# Design review: a minibinder against a MoaD/ThiS family protein

The target, a MoaD/ThiS family protein from Planctomycetota: MLRGKDRADEIEHRRLTTSTTITIHVPRELRVECNGARELSLSASSVRAALDELKRQLPTLYRNICDETGAVRRHLNLFVNSAHVRERQGLETVLVPGDTLFILPAVSGG

The 66-residue starting binder: MSLEEVYEELAEAMADKMMKVVKKAETTTDPEEIARDIERIVETPGRIFLTELREDLEQRRRRRGQ

Modelled complex:
Amino acid sequence: MLRGKDRADEIEHRRLTTSTTITIHVPRELRVECNGARELSLSASSVRAALDELKRQLPTLYRNICDETGAVRRHLNLFVNSAHVRERQGLETVLVPGDTLFILPAVSGG
Amino acid sequence: MSLEEVYEELAEAMADKMMKVVKKAETTTDPEEIARDIERIVETPGRIFLTELREDLEQRRRRRGQ
């Protein structure tokens, strides 16, 4: 529950009770949009929430991942750990602490 | 994107994750936790790669008019 210290309470609440810290793997072609980072750490409890957080913090990166309707671009695949999101609940797929959301290019074999 | 490029992305990510497990092992005495972490790391790239490969092969079959 909330305690008397504003910042400490919000951090503890976010990290211990409601915070879901996940890792996002950024594909090489998009790293220029996040200062070269290979990974991003975000607080989100679903894939949709993770994408919404990217939209807020790194809007240019977000636009390379999702189109104007919010759909993931067709040349990208999203995996939560080892499972493609289409095999789960799509963008509503639940994330738990320690999950990795892989944003990867789709293979085009010609 | 080629299969090779997808593999390179996965290899990079798994090396980063394995390094975290190595560091975790320095401070934990629970071998079952470490084993589960390693099993996830080892299994993840194969499952992702297989999924990507299957999509590519299915796409090629559709183009050939199967």

The target's site combines hydrophobic strand residues (F79, F102, L104), a basic patch (R28, R31, R38) beside H25 and P27, and a C-terminal tail from P105 to G110. The binder's helix 1 faces the basic patch, helix 2 crosses the strands, and both helices and the N-terminus meet the tail. All structures and binding changes here come from computation, not laboratory measurement. Substitutions are always in the binder, and each mutant is built on the incumbent, the best design so far.

Mutant 1. With M1→P + V6→I + E9→F, the binder is predicted to hold the target far less firmly than the starting design. Binder M1 originally hydrogen-bonds to target S108, and E9 pairs with target R31. The mutant cannot be placed reliably, so no new contacts explain the loss.

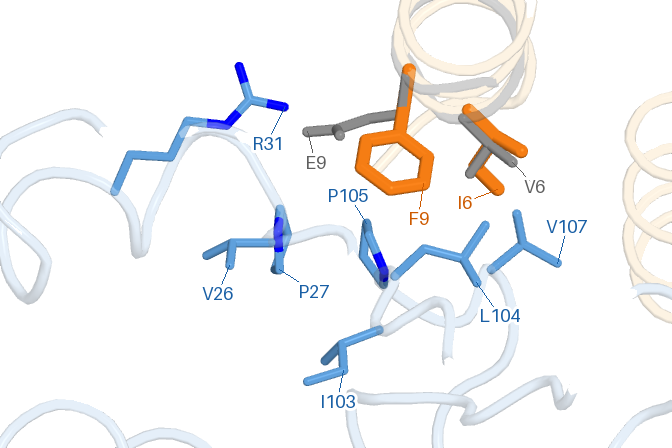
E9→F and V6→I near target P27, R31 and V107, with old side chains gray, new ones orange and target residues blue. These views use one predicted model apiece and draw its polar contacts as dashes; the text counts only contacts that most of the models share.

Mutant 2. According to the prediction, the L3→I + M14→I + E55→L variant binds worse than the incumbent. In helix 2, L55 gives up a salt bridge to target R86 and a hydrogen bond to target N77, while I14 in helix 1 loses target F102. Either change could be responsible.

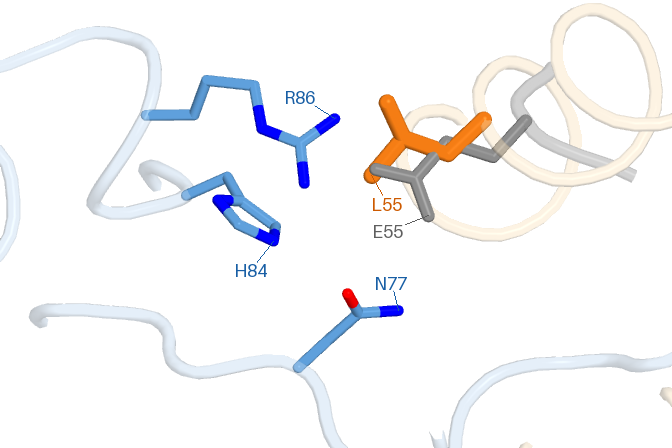
E55→L beside target N77, H84 and R86.

Mutant 3. The E12→S + D16→K variant is modelled as a far worse binder than the incumbent. Both original helix 1 acids pair with target R38, and E12 also reaches target R28 and R31. No dependable pose emerges, but removing two acids and adding a lysine plausibly spoils the charge match.

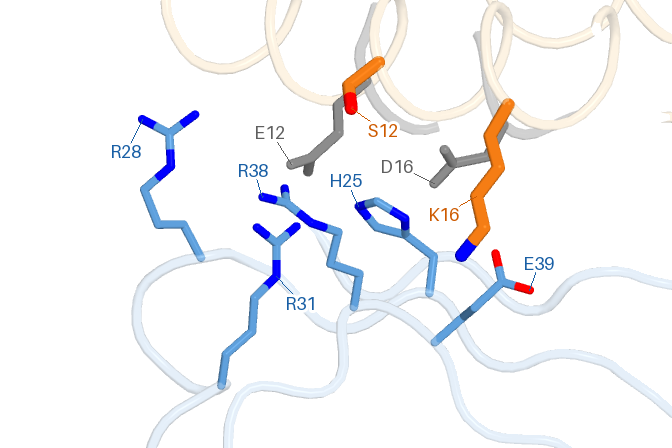
E12→S and D16→K with target R28, R31, R38 and E39.

Mutant 4. The E9→D + D16→A + R60→T variant is expected to associate far less readily than the incumbent. The shorter D9 keeps target H25 and R31 but misses target P27 and the R28 backbone, and A16 forfeits the bridge to target R38. Position 60 only grazes the tail either way, so helix 1 is the likelier cause.

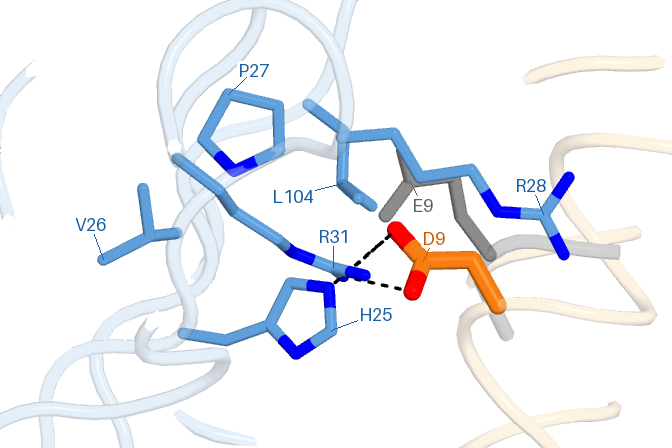
E9→D among target H25, P27, R28 and R31.

Mutant 5. With M1→S + E9→F + E55→Q, the modelled binder holds the target less firmly. F9 trades polar bonds for packing against target H25, P27, F102 and L104, while neutral Q55 keeps target N77 but loses the R86 bridge. Binder M14 and I48 each shed a hydrophobic contact too, leaving the cause unresolved.

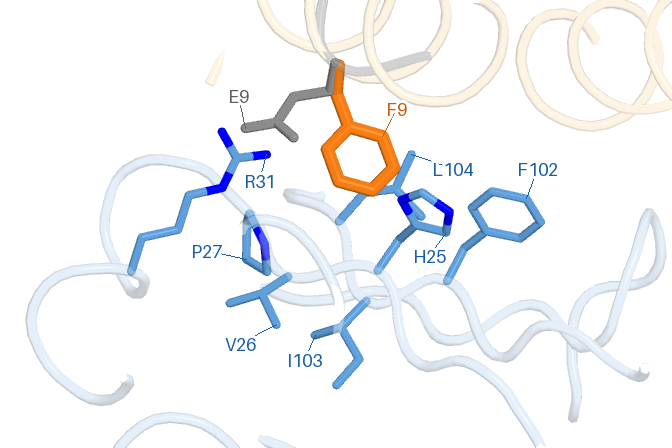
E9→F with target H25, P27, F102 and L104.

Mutant 6. According to the prediction, the V6→I + K20→R + E52→K variant binds far worse than the incumbent. Binder E52, in helix 2, hydrogen-bonds to target N77 and the V107 backbone. Reversing its charge may be the problem, but the mutant's placement is too uncertain to tell.

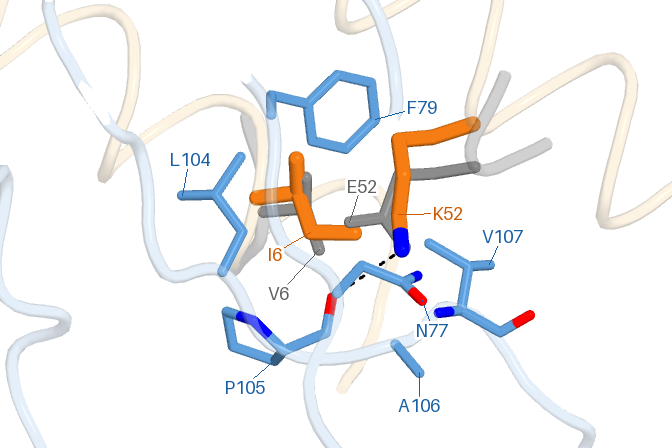
E52→K and V6→I near target N77, F79 and V107.

Mutant 7. The M1→S + V6→I + E52→M variant is computed to be a better binder and becomes the incumbent. M52 drops the glutamate's hydrogen bonds but still lies against target F79 and V107, perhaps sparing the cost of burying a charge. S1 adds a backbone hydrogen bond with target A106, and I6 stays on target V107. The credit cannot be divided among them.

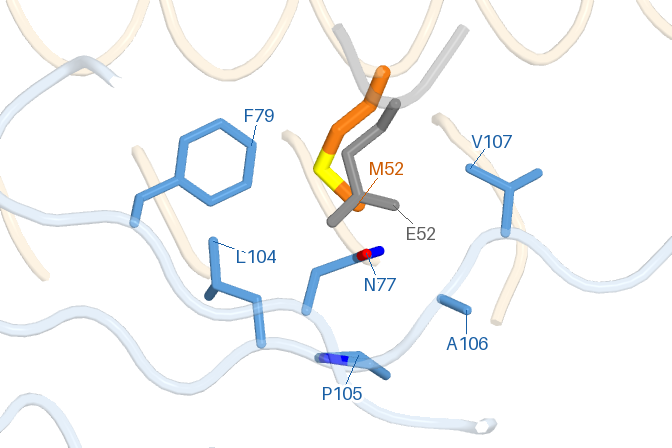
E52→M beside target N77, F79 and V107.

Mutant 8. The S2→P + E9→F variant is predicted to associate far less readily than the incumbent. F9 again exchanges polar bonds for packing around target H25 and L104. P2 touches target V107, but binder S1 loses target P105 and its backbone bonds to A106 and S108, suggesting that proline distorts the N-terminal pairing.

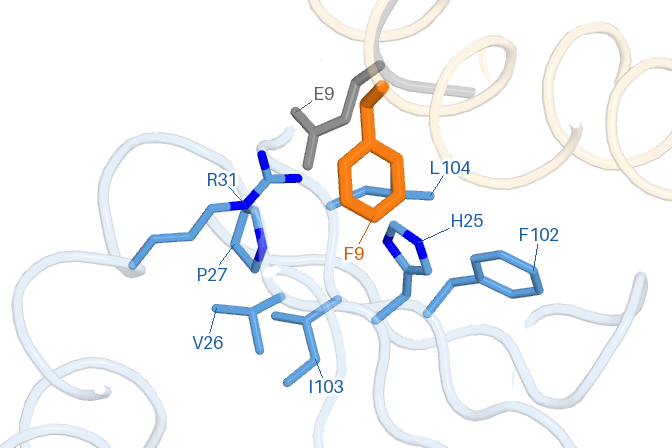
E9→F among target H25, V26, P27 and L104.

Mutant 9. With E9→Q + E12→D + I48→V, the binder is expected to hold the target far less firmly. Q9 cannot form the salt bridge to target R31, D12 bridges only to target R28, and the smaller V48 loses target F102. Both weaker charge pairing and thinner packing may contribute.

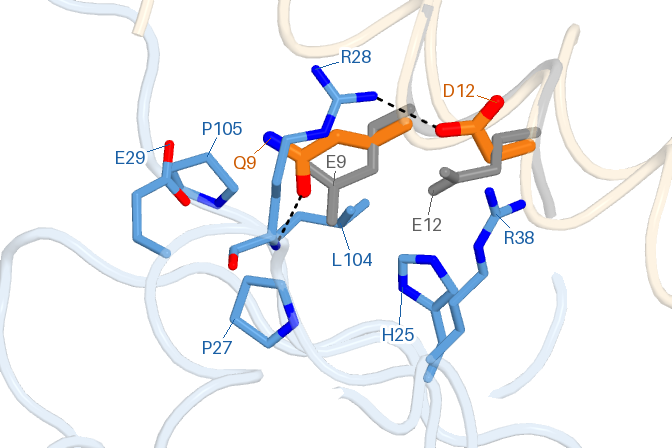
E9→Q and E12→D near target H25, R28 and R38.

Mutant 10. According to the prediction, the E9→Q + E12→D + D16→W variant binds far worse than the incumbent. D12 now bridges only to target R38, and W16 replaces a salt bridge with packing against target R38 and E39. The overlap with mutant 9 points toward the shared substitutions without isolating either.

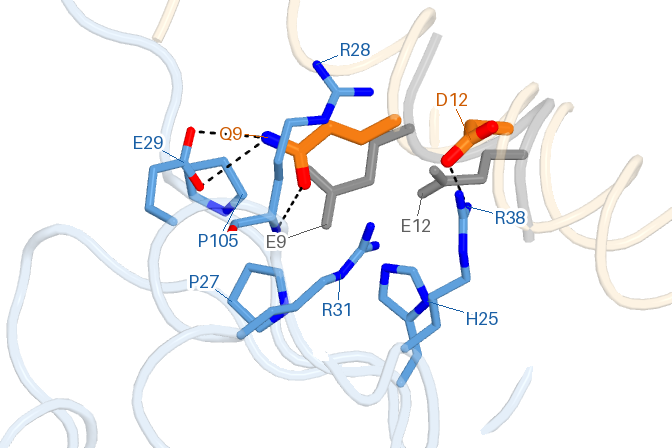
E9→Q and E12→D with target R28, E29, R31 and R38.

Mutant 11. The I6→V + E12→Q + K20→S variant is modelled as a worse binder than the incumbent. Q12 rests against target R38 without any salt bridges, S20 loses the pairing with target E39, and V6 only brushes the tail. Lost charge complementarity is again a reasonable reading.

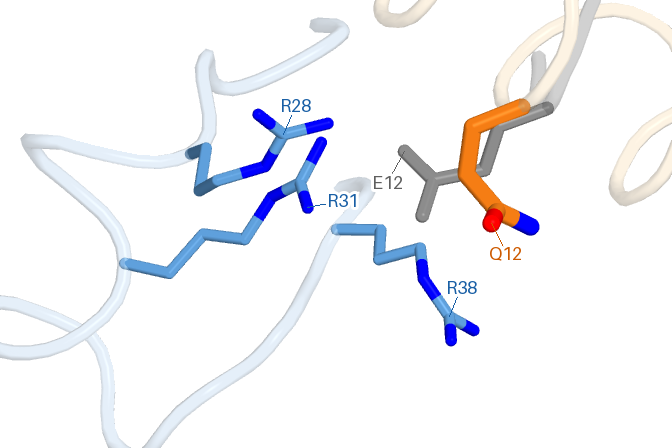
E12→Q facing target R28, R31 and R38.

Mutant 12. The K17→M + P45→A variant is predicted to associate more readily and becomes the incumbent. In helix 1, M17 leaves the lysine's partners, target E39 and T100, for the ring of target F102, a natural match for methionine. Position 45 makes no lasting contact before or after, though replacing proline may steady helix 2.

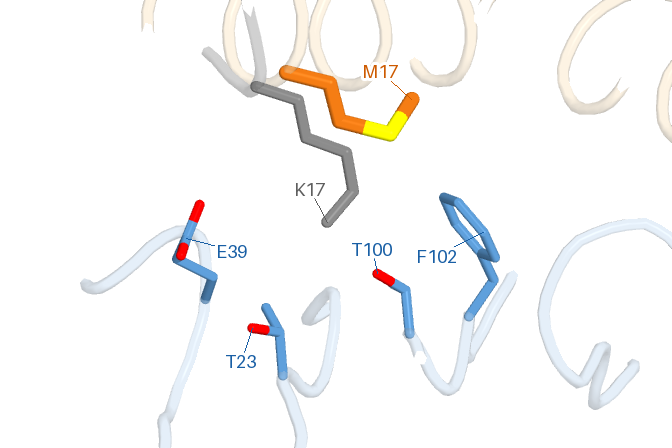
K17→M near target E39, T100 and F102.

Mutant 13. With E9→F + M14→A + Q59→L, the modelled binder holds the target more firmly, and all three substitutions carry forward. F9 gives up the target R31 bridge and covers target H25, V26, P27 and L104. L59 swaps a hydrogen bond to the tail's backbone for packing against target V107 and G109. Position 14 has no stable contact either way. F9 also appears in three earlier losses, so its value seems to depend on the accompanying residues.

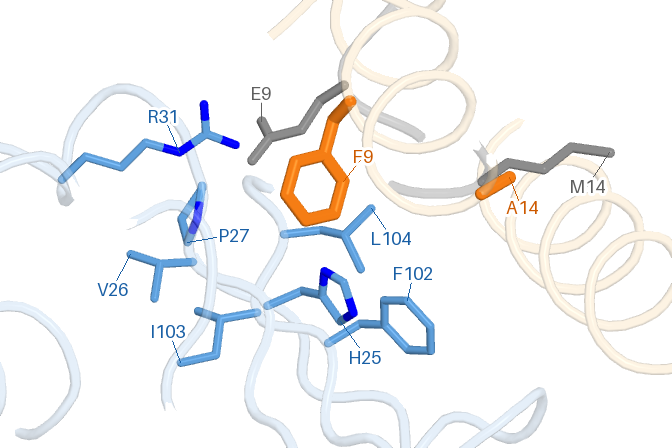
E9→F and M14→A with target H25, P27, F102 and L104.

Mutant 14. According to the prediction, the S1→P + D56→Y variant binds far worse than the incumbent. P1 loses the backbone bond to target A106, Y56 loses the hydrogen bond to target G109, and binder E55, L59 and R60 shed tail contacts. The tail appears to loosen at both ends.

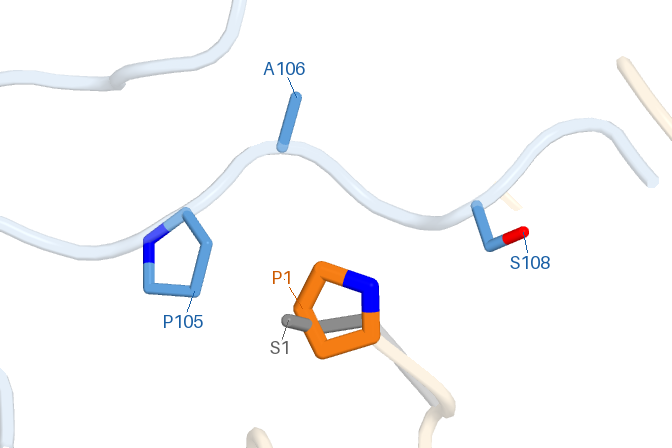
S1→P beside target P105, A106 and S108.

Mutant 15. The I48→Y + T51→L + M52→L variant is computed to be a far worse binder than the incumbent. Y48 keeps target F79 and bonds to the P105 backbone but loses target S82, F102 and L104, while L51 and L52 both leave F79. The binder shifts and S1 loses its tail pairing, possibly because tyrosine is too bulky here.

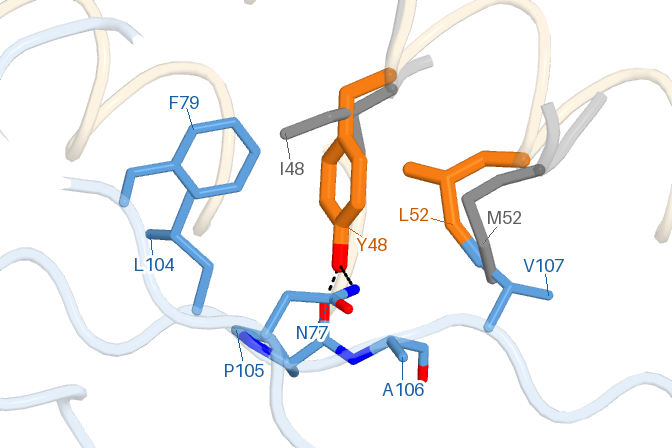
I48→Y and M52→L near target F79, L104 and P105, with the old binder overlaid on the new pose.

Mutant 16. The L10→Y + E55→I variant is expected to associate far less readily than the incumbent. Y10 loses the leucine's contact with target L104, and I55 touches target R86 without pairing with its charge. Binder S1 also loses its tail bonds, suggesting a disturbance that spreads beyond the substituted sites.

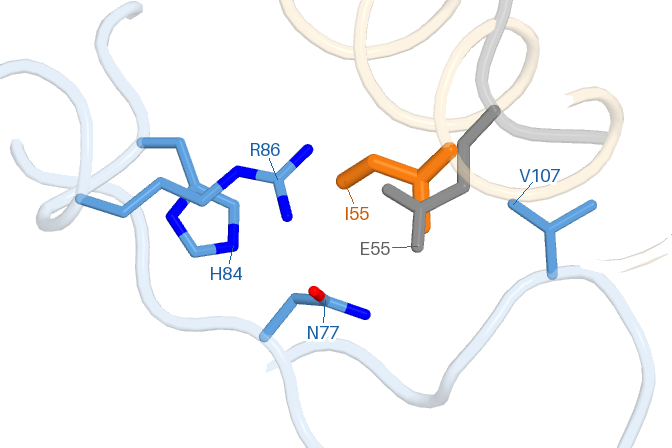
E55→I with target N77, R86 and V107.

Mutant 17. With L3→F + I6→L + I48→V, the binder is predicted to hold the target less firmly. F3 gains packing against target V107, but binder M52, E55 and D56 lose theirs. L6 also drops target P105 and V48 drops target L104, so the losses probably outweigh the gain.

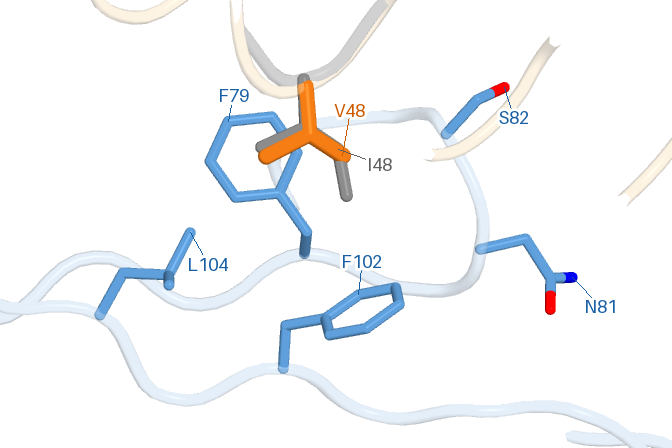
I48→V among target F79, S82, F102 and L104.

Mutant 18. According to the prediction, the S1→Y + T51→M + L59→V variant binds far worse than the incumbent. The original S1 and L59 hold the target's tail, and T51 sits against target F79. With no trustworthy pose for the mutant, the cause remains open.

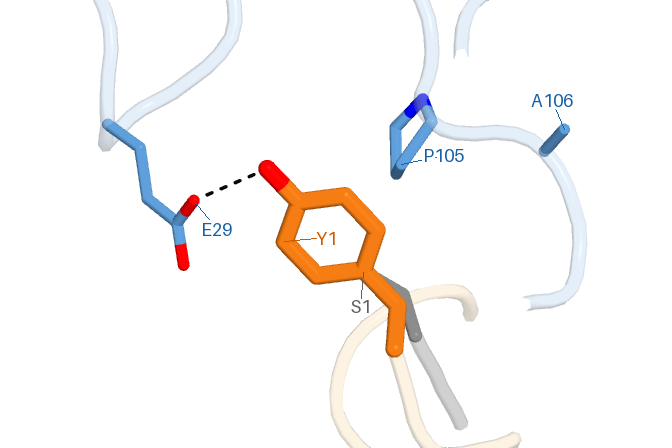
S1→Y near target E29, P105 and A106.

Mutant 19. The F9→I + R47→F + D56→I variant is modelled as a far worse binder than the incumbent. I9 no longer reaches target H25, V26 or P27, and I56 loses the hydrogen bond to target G109, while F47 stays on target S82. The binder shifts and S1 unpairs from the tail, perhaps as a result of those losses.

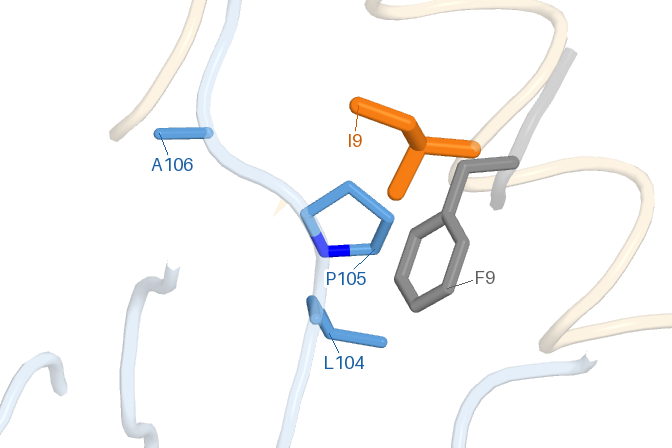
F9→I near target L104, P105 and A106, with the old binder overlaid on the new pose.

The best design is mutant 13, predicted to bind far better than the start, with a confidently modelled interface. It carries M1→S + V6→I + E9→F + M14→A + K17→M + P45→A + E52→M + Q59→L.

Its sequence: SSLEEIYEFLAEAAADMMMKVVKKAETTTDPEEIARDIERIVETAGRIFLTMLREDLELRRRRRGQ

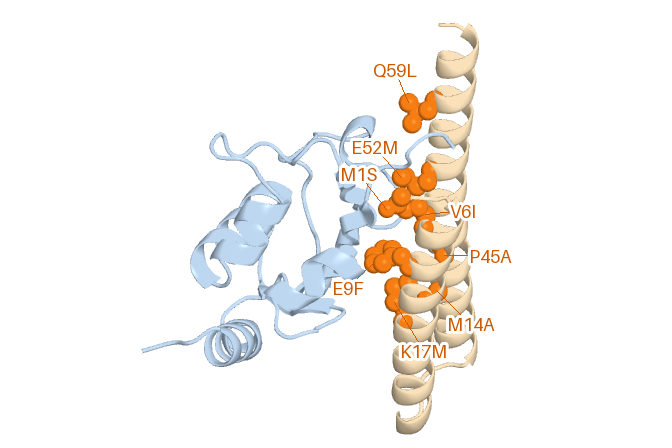
The final complex, with the target pale blue, the binder pale orange and side chains that differ from the start as orange spheres.

The predictions favor a hydrophobic center with charged edges and a hold on the target's tail, although no substitution is tested alone. In the center, they favor aliphatic binder residues I6, L10 and I48 against target L104, and flexible, nonpolar M17 and M52 on target F102 and F79 respectively. Position 9 takes glutamate or, in the final background, phenylalanine over target H25 and P27. At the edges, they favor binder E12 and D16 facing the basic patch, K20 opposite target E39, and E55 opposite target R86. Along the tail, they favor a small S1 pairing its backbone with target A106 and S108, D56 bonding to target G109, and L59 covering target V107.

The predictions disfavor combinations that remove the acids at binder positions 12, 16, 55 or 56, shorten E12, put lysine at 52, or replace I48 with valine or tyrosine. Proline at position 1 or 2, tyrosine at 1 or 10, and loss of the N-terminal backbone pairing each accompany large predicted losses wherever they appear.